Fitting a nanobody to an AIG2-like domain

A tyrosine sits on a helix of the target, a gamma-glutamylcyclotransferase AIG2-like domain-containing protein from Deferribacterales. The site around it mixes greasy leucines and prolines with acidic loop residues and a helical glutamine and lysine. All structures and binding outcomes here are computed predictions, not experimental measurements.

The target sequence is: MIIFVYGTLMKGFSGHNEYLTGKEPEAKGYIKGELFHLPEGYPIAIENSVSEVYGEIYCVTEESLFRIREYEDIDEADPLYIEKAVKVYTDREVVQAAVFLASKRYEKQIREKGVPVLSGRWRDFIL

The starting nanobody is: QVQLVESGGGLVQAGDSLRVSCAGSGFEDFFIAAGWFRQAPGKEREFVASISLGSRRYYADSVRGRFTISRDNAESMMYLQMNSLKPEDTAVYYCAASDNFISDHEDLEDYDYWGQGTQVTVSS

Modelled complex:
Amino acid sequence: MIIFVYGTLMKGFSGHNEYLTGKEPEAKGYIKGELFHLPEGYPIAIENSVSEVYGEIYCVTEESLFRIREYEDIDEADPLYIEKAVKVYTDREVVQAAVFLASKRYEKQIREKGVPVLSGRWRDFIL
Amino acid sequence: QVQLVESGGGLVQAGDSLRVSCAGSGFEDFFIAAGWFRQAPGKEREFVASISLGSRRYYADSVRGRFTISRDNAESMMYLQMNSLKPEDTAVYYCAASDNFISDHEDLEDYDYWGQGTQVTVSS
């Protein structure tokens, strides 16, 4: 199973240490969207054609993906993140991957309280 | 008009468990951040626990491991399960909420809406 991550699940962050322990990214790439840093200290991407959100591609087992879905709270009635298959653009190819993106329900609040990460690169923003 | 109503308070013995509930109404969207604060007689209101979207949960050190905050978005409910209660937990418990993202879950000023409180009394 292929996922694209752009926040705390990236290599060197706490989510990676817990859910992707010891794994290297298969590739780096971007998705089409706008990236925000929320006041609580984590990022969220709104899918659209406006900009790019940069991140890492991982091949994961069903067990790992199940744990990651619990971490992202996908099964709540009104989740903050939704899981969607999207195109990820890499140096060599376009790859379909599952990505955790902002629910449309909360886009207004994200734009009101989130700090735009204009580079689309959360690693550079947080460092 | 946003309203928060607490329920489930009462008198219990030390070591008992109790669950308090917070019912929300009047939100167009569900709570983005919500929490519990408490106030003992003669003391300032203090942080107990909070929960935000994405299941991020925060606890005061004095209650960590004993209290569990949860929410039911479909029913607009928030809960505080209090286990291993101590006389020091005696207080009026207030629910608080924001319909937007907040930066400091322990800061009363980050929450715009408050309930009237429910009394929890823990006898020795």
């Amino acid at each position: 199973m292929i996922i694209f991550v752009y926040g705390t699940l990236m290599k060197g962050f706490s989510g990676h240490n817990e859910y992707l322990t010891g794994k290297e990214p298969e590739a780096k790439g971007y998705i089409k969207g706008e990236l925000f840093h929320l006041p609580e200290g984590y990022p969220i991407a709104i899918e659209n054609s406006v900009s790019e959100v940069y991140g890492e591609i991982y091949c994961v087992t069903e067990e790992s993906l199940f744990r990651i879905r619990e971490y992202e709270d996908i099964d709540e009635a009104d989740p903050l993140y939704i899981e969607k298959a999207v195109k990820v653009y890499t140096d060599r190819e376009v790859v379909q991957a599952a990505v955790f993106l902002a629910s449309k329900r909360y886009e207004k609040q994200i734009r009101e309280k989130g700090v735009p990460v204009l580079s689309g690169r959360w690693r550079d923003f947080i460092l | 008009q946003v309203q928060l109503v607490e329920s489930g308070g009462g008198l219990v013995q030390a070591g008992d468990s109790l669950r308090v509930s917070c019912a929300g109404s009047g939100f167009e969207d569900f709570f983005i951040a919500a929490g519990w604060f408490r106030q003992a007689p003669g003391k300032e209101r203090e942080f107990v626990a909070s929960i935000s979207l994405g299941s991020r949960r925060y606890y005061a050190d004095s209650v960590r491991g004993r209290f569990t905050i949860s929410r039911d978005n479909a029913e607009s409910m928030m809960y505080l399960q209090m286990n291993s209660l101590k006389p020091e937990d005696t207080a009026v418990y207030y629910c608080a909420a924001s319909d937007n993202f907040i930066s400091d879950h322990e800061d009363l000023e980050d929450y715009d809406y408050w309930g009237q409180g429910t009394q929890v009394t823990v006898s020795s």

Numbering runs sequentially along each chain, with no antibody scheme. All mutations are in the nanobody, whose binding loops are CDR1, CDR2 and CDR3. Each candidate is built from the best design so far, the incumbent, and compared with it.

The first candidate changes arginine 56 to leucine in CDR2 and serine 103 to tyrosine in CDR3. Arg56 lies against target Tyr42, and Ser103 grazes target Pro39. The calculation has no real preference, so the starting design stays. Leu56 meets target Tyr42 and Glu40, Tyr103 rests on the proline, and framework Asn73 reaches target Ala77. These extra contacts bring no net gain.

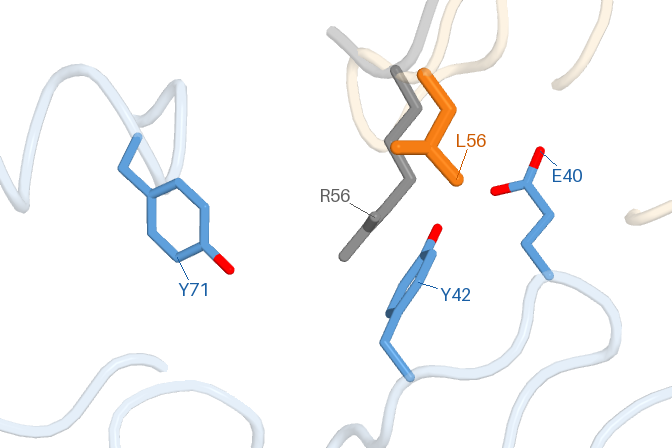
Arginine 56 to leucine beside target Glu40, Tyr42 and Tyr71, with the old side chain gray, the new one orange and the target blue. Each close-up shows one of several predicted models, with close polar atoms joined by dashes; the text follows the consensus of the predictions, so the two can differ.

Next come serine 52 to tyrosine in CDR2 and phenylalanine 101 to serine in CDR3. Ser52 hydrogen bonds to target Glu40, while Phe101 nestles among target Leu38, Pro39, Leu80, Gln109, Ile110 and Lys113. The pair is strongly disfavored, and no reliable binding arrangement emerges. Serine probably leaves that greasy hollow empty, though tyrosine may also crowd the glutamate.

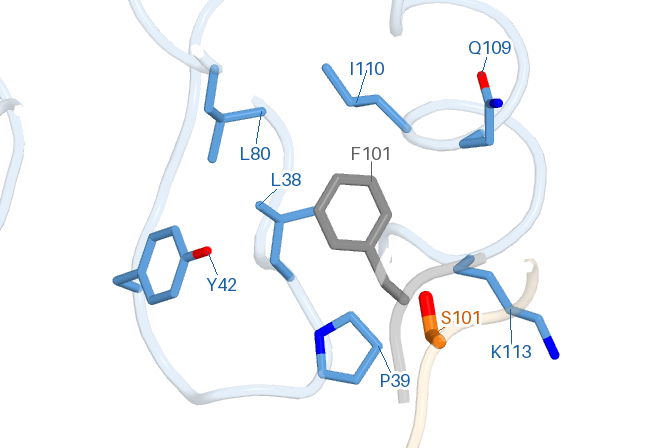
Phenylalanine 101 to serine, overlaid on the incumbent's pose, with target Leu38, Pro39, Leu80 and Ile110.

Within CDR2, a candidate takes leucine 53 to tryptophan and serine 55 to isoleucine. Leu53 leans on target Leu80 and Tyr106, and Ser55 hydrogen bonds to target Asp73 and Glu76. The calculation disfavors this heavily and cannot place the nanobody with confidence. Tryptophan may be too large for its slot, and isoleucine has no hydroxyl to offer the acids.

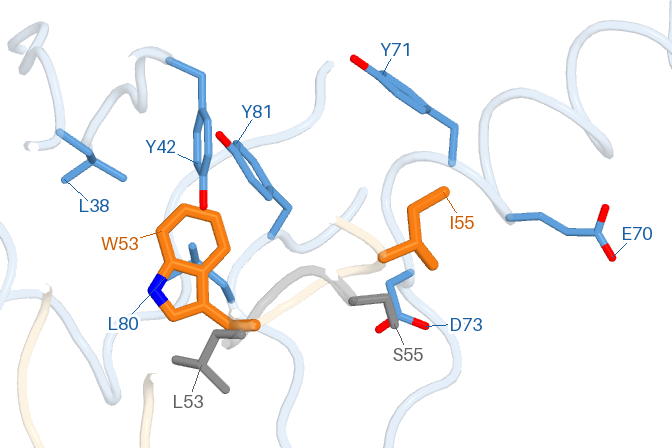
Leucine 53 to tryptophan and serine 55 to isoleucine near target Tyr42, Asp73 and Leu80.

Serine 52 to lysine is then paired with phenylalanine 101 to glutamine, replacing the partner of target Glu40 and the ring beside target Leu38 and Ile110. This is disfavored by a wide margin, with no dependable model of the complex. Lysine could in principle pair with the glutamate, but it needs room, and polar glutamine seems a poor filling for a greasy hollow.

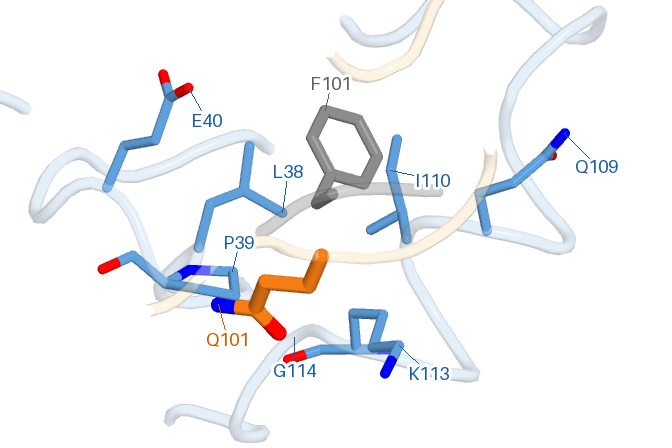
Phenylalanine 101 to glutamine, overlaid on the incumbent's pose, with target Leu38, Pro39 and Ile110.

Two CDR3 neighbors change together, asparagine 100 to threonine and phenylalanine 101 to valine. Asn100 touches target Gln109 and Lys113 and hydrogen bonds to target Glu112, next to the ring's hollow. The candidate is strongly disfavored, its placement uncertain. Valine is hydrophobic but probably too short to replace the ring, and threonine's share is unknown.

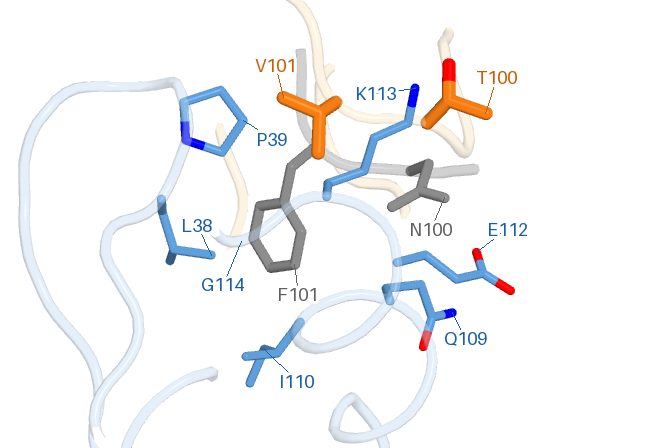
Asparagine 100 to threonine and phenylalanine 101 to valine, overlaid on the incumbent's pose, with target Leu38, Glu112 and Lys113.

Isoleucine 32 to leucine in CDR1 comes with leucine 53 to methionine. Both old residues touch target Tyr106, with Ile32 also on target Gln109 and Leu53 on target Leu80. The result is neither favored nor disfavored, and the incumbent stays. Met53 keeps the same partners, while Leu32 trades the tyrosine for target Lys113. Similar greasy side chains apparently do similar work here.

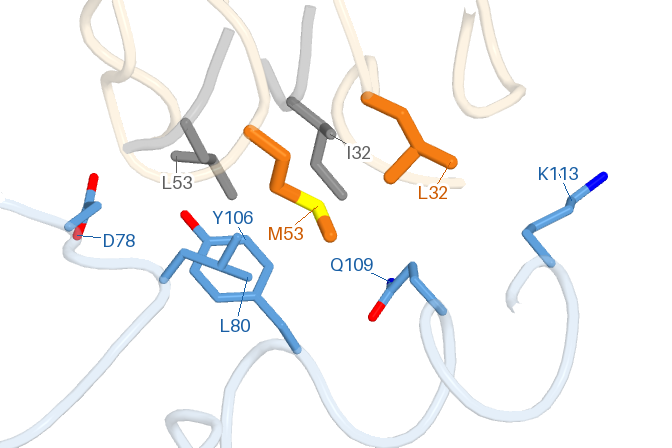
Isoleucine 32 to leucine and leucine 53 to methionine near target Leu80, Tyr106, Gln109 and Lys113.

Another candidate combines leucine 53 to valine with phenylalanine 101 to tyrosine, shortening the side chain that meets target Tyr106 and adding a hydroxyl to the ring beside target Leu38. The calculation comes down hard against it and finds no trustworthy pose. A buried hydroxyl needs space and a partner, which the hollow may lack, although valine cannot be excluded as the cause.

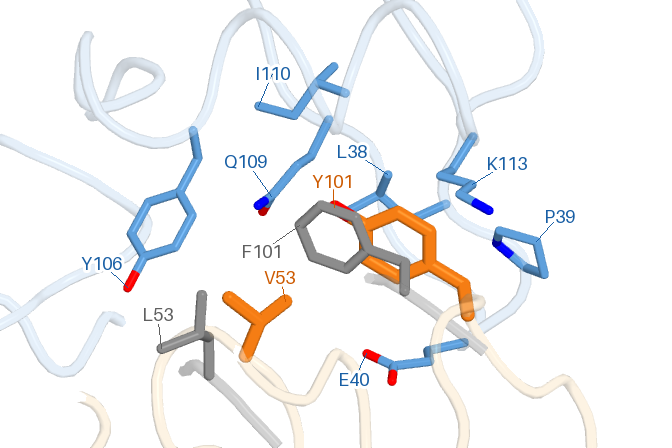
Leucine 53 to valine and phenylalanine 101 to tyrosine near target Leu38, Pro39, Tyr106 and Ile110.

Isoleucine 32 to leucine returns alongside asparagine 100 to tyrosine. Both old residues touch target Gln109, and Asn100 also holds target Glu112 and Lys113. This pair is disfavored. Leu32 settles as before and the backbone of nanobody Asp99 bonds to the lysine, but Tyr100 loses the glutamine and the bond to the glutamate. Since Leu32 appeared tolerated earlier, tyrosine is the likelier liability.

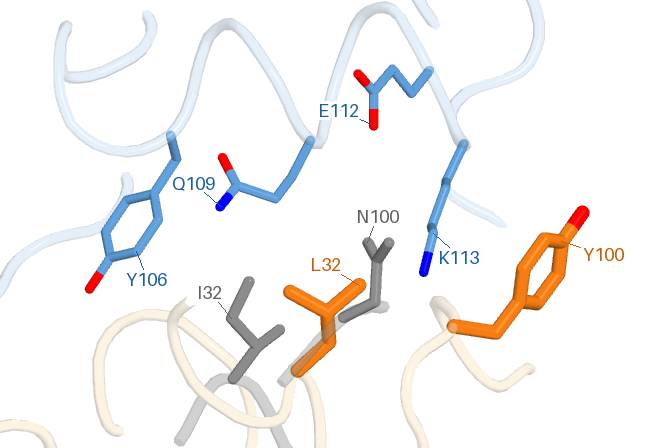
Isoleucine 32 to leucine and asparagine 100 to tyrosine near target Gln109, Glu112 and Lys113.

At the rim of the interface, phenylalanine 30 to valine in CDR1 joins isoleucine 102 to leucine in CDR3. Phe30 only brushes target Arg105, and Ile102 skims target Pro39 and Glu40. The calculation favors this candidate, and both mutations enter the incumbent. The new residues remain marginal contacts, but their neighbors adjust: Ile32 gains target Lys113 as Asn100 stops packing on it, Phe101 gains target Glu40, and Ser103 gains target Pro39. The benefit may come indirectly, from how the loops sit.

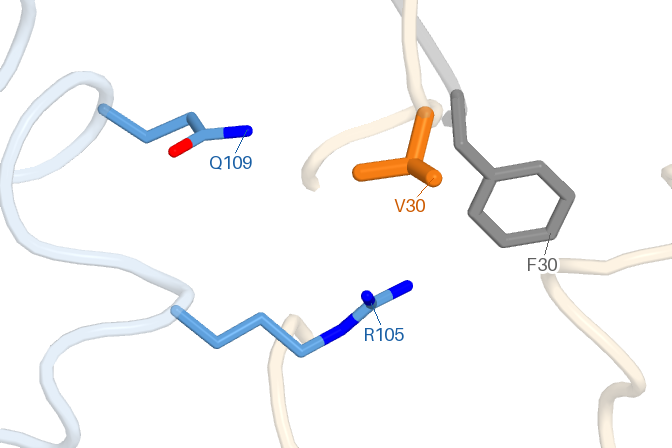
Phenylalanine 30 to valine near target Arg105 and Gln109, with the earlier nanobody overlaid on the candidate's pose.

Leucine 53 to valine is now tried with asparagine 100 to glutamine. In this incumbent, Leu53 touches target Tyr106 and Gln109, and Asn100 hydrogen bonds to target Lys113. The pair is favored and carried forward. The nanobody shifts, putting Val53 on target Leu80 and Tyr106 and Gln100 against the lysine. Phe101 picks up target Leu80 and Gln109 and Ile32 moves to the tyrosine, while Asp29 loses its bond to the glutamine. Better hydrophobic seating may explain the gain, and Tyr101 now looks the likelier cause of valine's earlier setback.

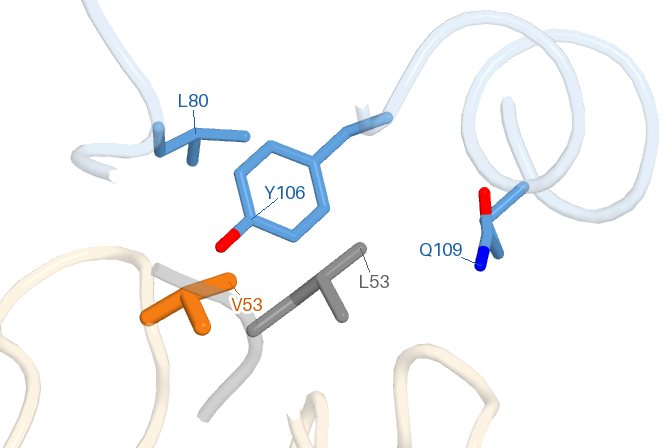
Leucine 53 to valine beside target Leu80, Tyr106 and Gln109.

Glutamate 28 to glycine in CDR1 accompanies phenylalanine 101 to aspartate. Glu28 hardly reaches target Arg105, whereas Phe101 sits against target Leu38, Pro39, Leu80, Gln109 and Ile110. The candidate is sharply disfavored and has no convincing pose. Burying a charge among those side chains is probably costlier than losing the peripheral glutamate.

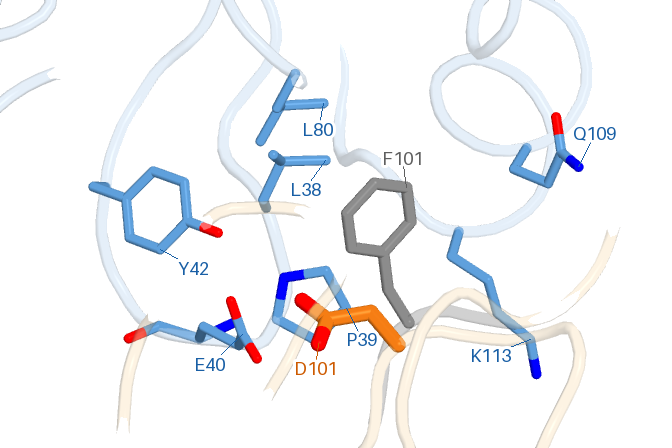
Phenylalanine 101 to aspartate, overlaid on the incumbent's pose, with target Leu38, Pro39 and Leu80.

Glycine 54 to aspartate in CDR2 is combined with phenylalanine 101 to leucine. Gly54 lies just within reach of target Glu40, Tyr42 and Leu80, and Phe101 occupies its hollow. The calculation strongly disfavors the result, leaving the complex unresolved. Leucine may lack the ring's flat breadth, and aspartate brings negative charge toward an already acidic surface.

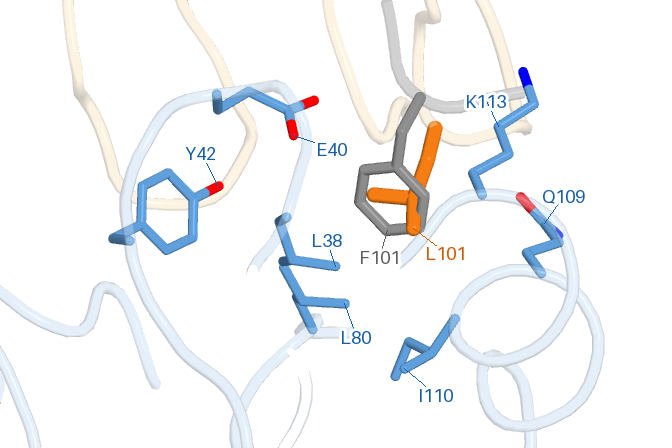
Phenylalanine 101 to leucine among target Leu38, Leu80, Ile110 and Lys113.

Then come serine 55 to isoleucine and leucine 102 to glutamine. Ser55 touches and hydrogen bonds to target Asp73, and Leu102 lightly meets target Pro39 and Glu40. This one is disfavored. Ile55 still touches the aspartate but cannot bond to it, Gln102 stays marginal, and nanobody His105 loses a hydrogen bond to target Glu40. Polar contacts given up without replacement are a plausible cause.

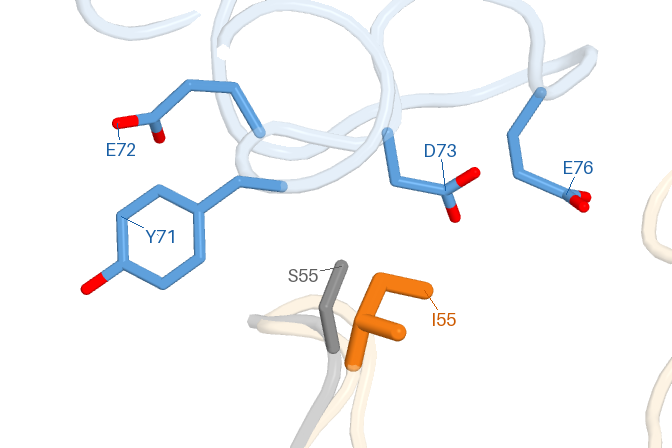
Serine 55 to isoleucine near target Tyr71, Glu72, Asp73 and Glu76.

Serine 55 to tryptophan follows, with aspartate 110 to leucine in CDR3. The serine holds target Asp73, and Asp110 has no lasting contact with the target. The calculation favors the pair, which becomes part of the incumbent. Trp55 spreads across target Asp73, Glu76 and Asp78 and hydrogen bonds to the backbone of Asp78. CDR1 gains contacts with target Gln109 and Lys113, though Ile32, Val53 and Gln100 each lose one. Unlike isoleucine, tryptophan offers a broad face and a hydrogen bond donor, which probably suits this loop. Leu110 stays off the target, but an indirect contribution remains possible.

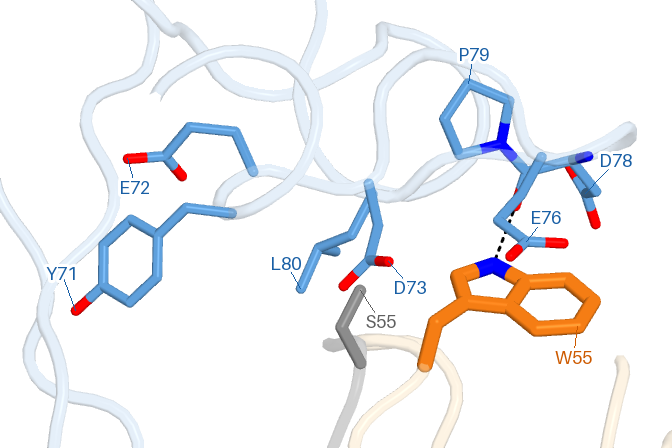
Serine 55 to tryptophan beside target Asp73, Glu76, Asp78 and Pro79.

Serine 52 to arginine is paired with glutamine 100 to aspartate. Ser52 bonds to target Glu40, and Gln100 now only grazes target Lys113. Although both new charges look complementary, the candidate is heavily disfavored, with no credible placement. Phe101 is intact this time, so crowding at position 52 becomes a stronger suspicion, though aspartate could also be responsible.

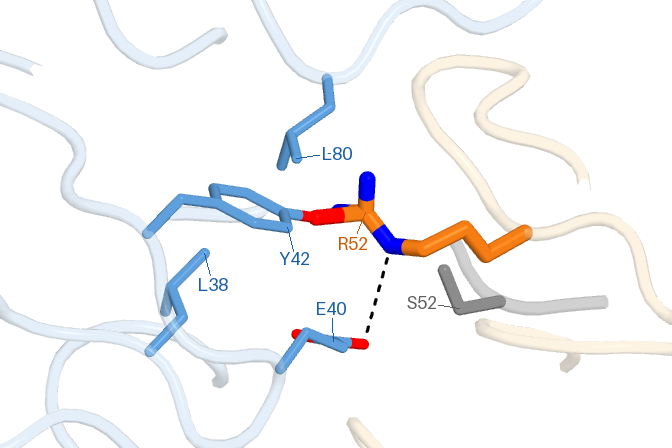
Serine 52 to arginine near target Leu38, Glu40, Tyr42 and Leu80.

Isoleucine 32 to leucine appears with leucine 108 to proline in CDR3. Ile32 rests on target Gln109 and Lys113, while Leu108 makes no steady contact. The calculation rates them about level with the incumbent, which is kept. Leu32 has the same partners and Pro108 stays clear. Ser52's bond to target Glu40 and Asp99's salt bridge to target Lys113 both disappear, suggesting that neither is indispensable.

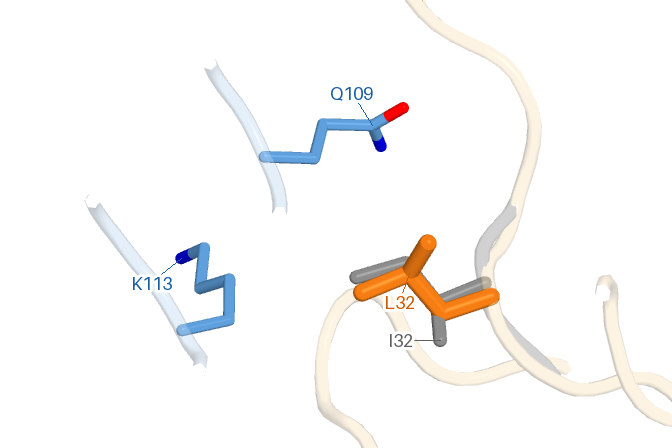
Isoleucine 32 to leucine against target Gln109 and Lys113.

Aspartate 29 to tyrosine in CDR1 goes with glycine 54 to asparagine. Asp29 touches target Gln109, and Gly54 sits loosely near target Tyr42, Asp73 and Leu80. The candidate is disfavored. Yet Tyr29 keeps the glutamine and bonds to target Lys108, Asn54 bonds to target Tyr42, and His105 regains target Glu40. The contacts do not explain the loss, though CDR2 may need glycine's flexibility.

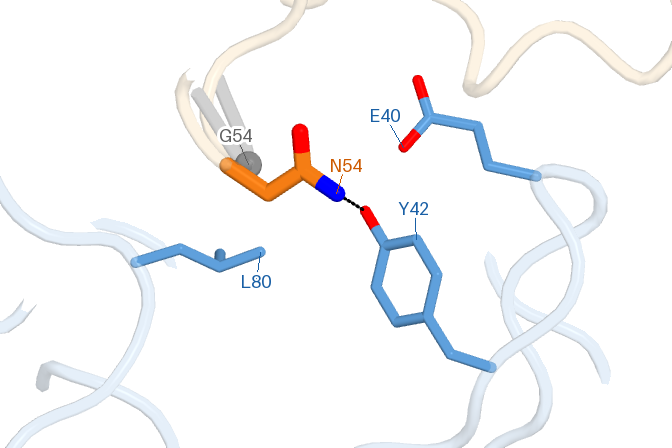
Glycine 54 to asparagine near target Glu40, Tyr42 and Leu80.

The best design overall carries Val30, Val53, Trp55, Gln100, Leu102 and Leu110. The calculation favors it greatly over the start, with moderate confidence in its predicted interface.

Its sequence is: QVQLVESGGGLVQAGDSLRVSCAGSGFEDVFIAAGWFRQAPGKEREFVASISVGWRRYYADSVRGRFTISRDNAESMMYLQMNSLKPEDTAVYYCAASDQFLSDHEDLELYDYWGQGTQVTVSS

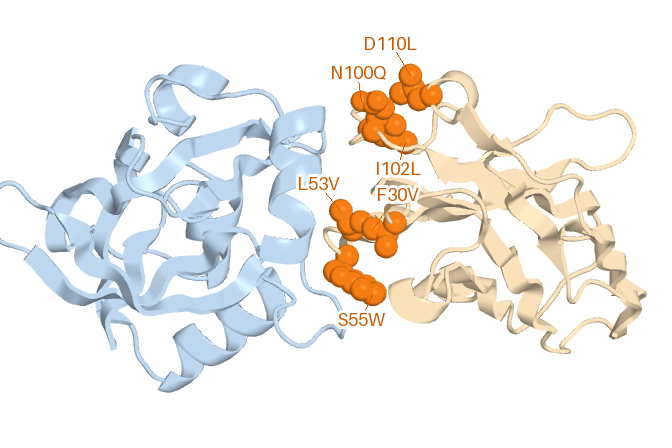
The whole final complex, with the target pale blue, the nanobody pale orange and side chains that differ from the start as orange spheres.

For this target, the predictions favor phenylalanine at nanobody position 101, finally seated against target Leu38, Pro39, Glu40 and Lys113. Every candidate replacing it is strongly disfavored, although each carries a second mutation. The predictions also favor tryptophan at 55 on the acidic loop, and modest hydrophobic side chains at 30, 32 and 53 along the helix bearing target Tyr106, Gln109 and Lys113. Around these, nanobody Arg56 rests on target Tyr42, Arg57 and Asp99 form salt bridges with target Glu76 and Lys113, and framework Asn73 bonds to target Asp78 and Tyr106.

With the same caution about paired mutations, the predictions favor keeping serine at 52 and glycine at 54, and an amide side chain at 100. They argue against bulky residues at 52, tryptophan at 53, isoleucine at 55 and tyrosine at 100. Here an added contact or an opposite charge appears to count for less than a side chain that fits the space available.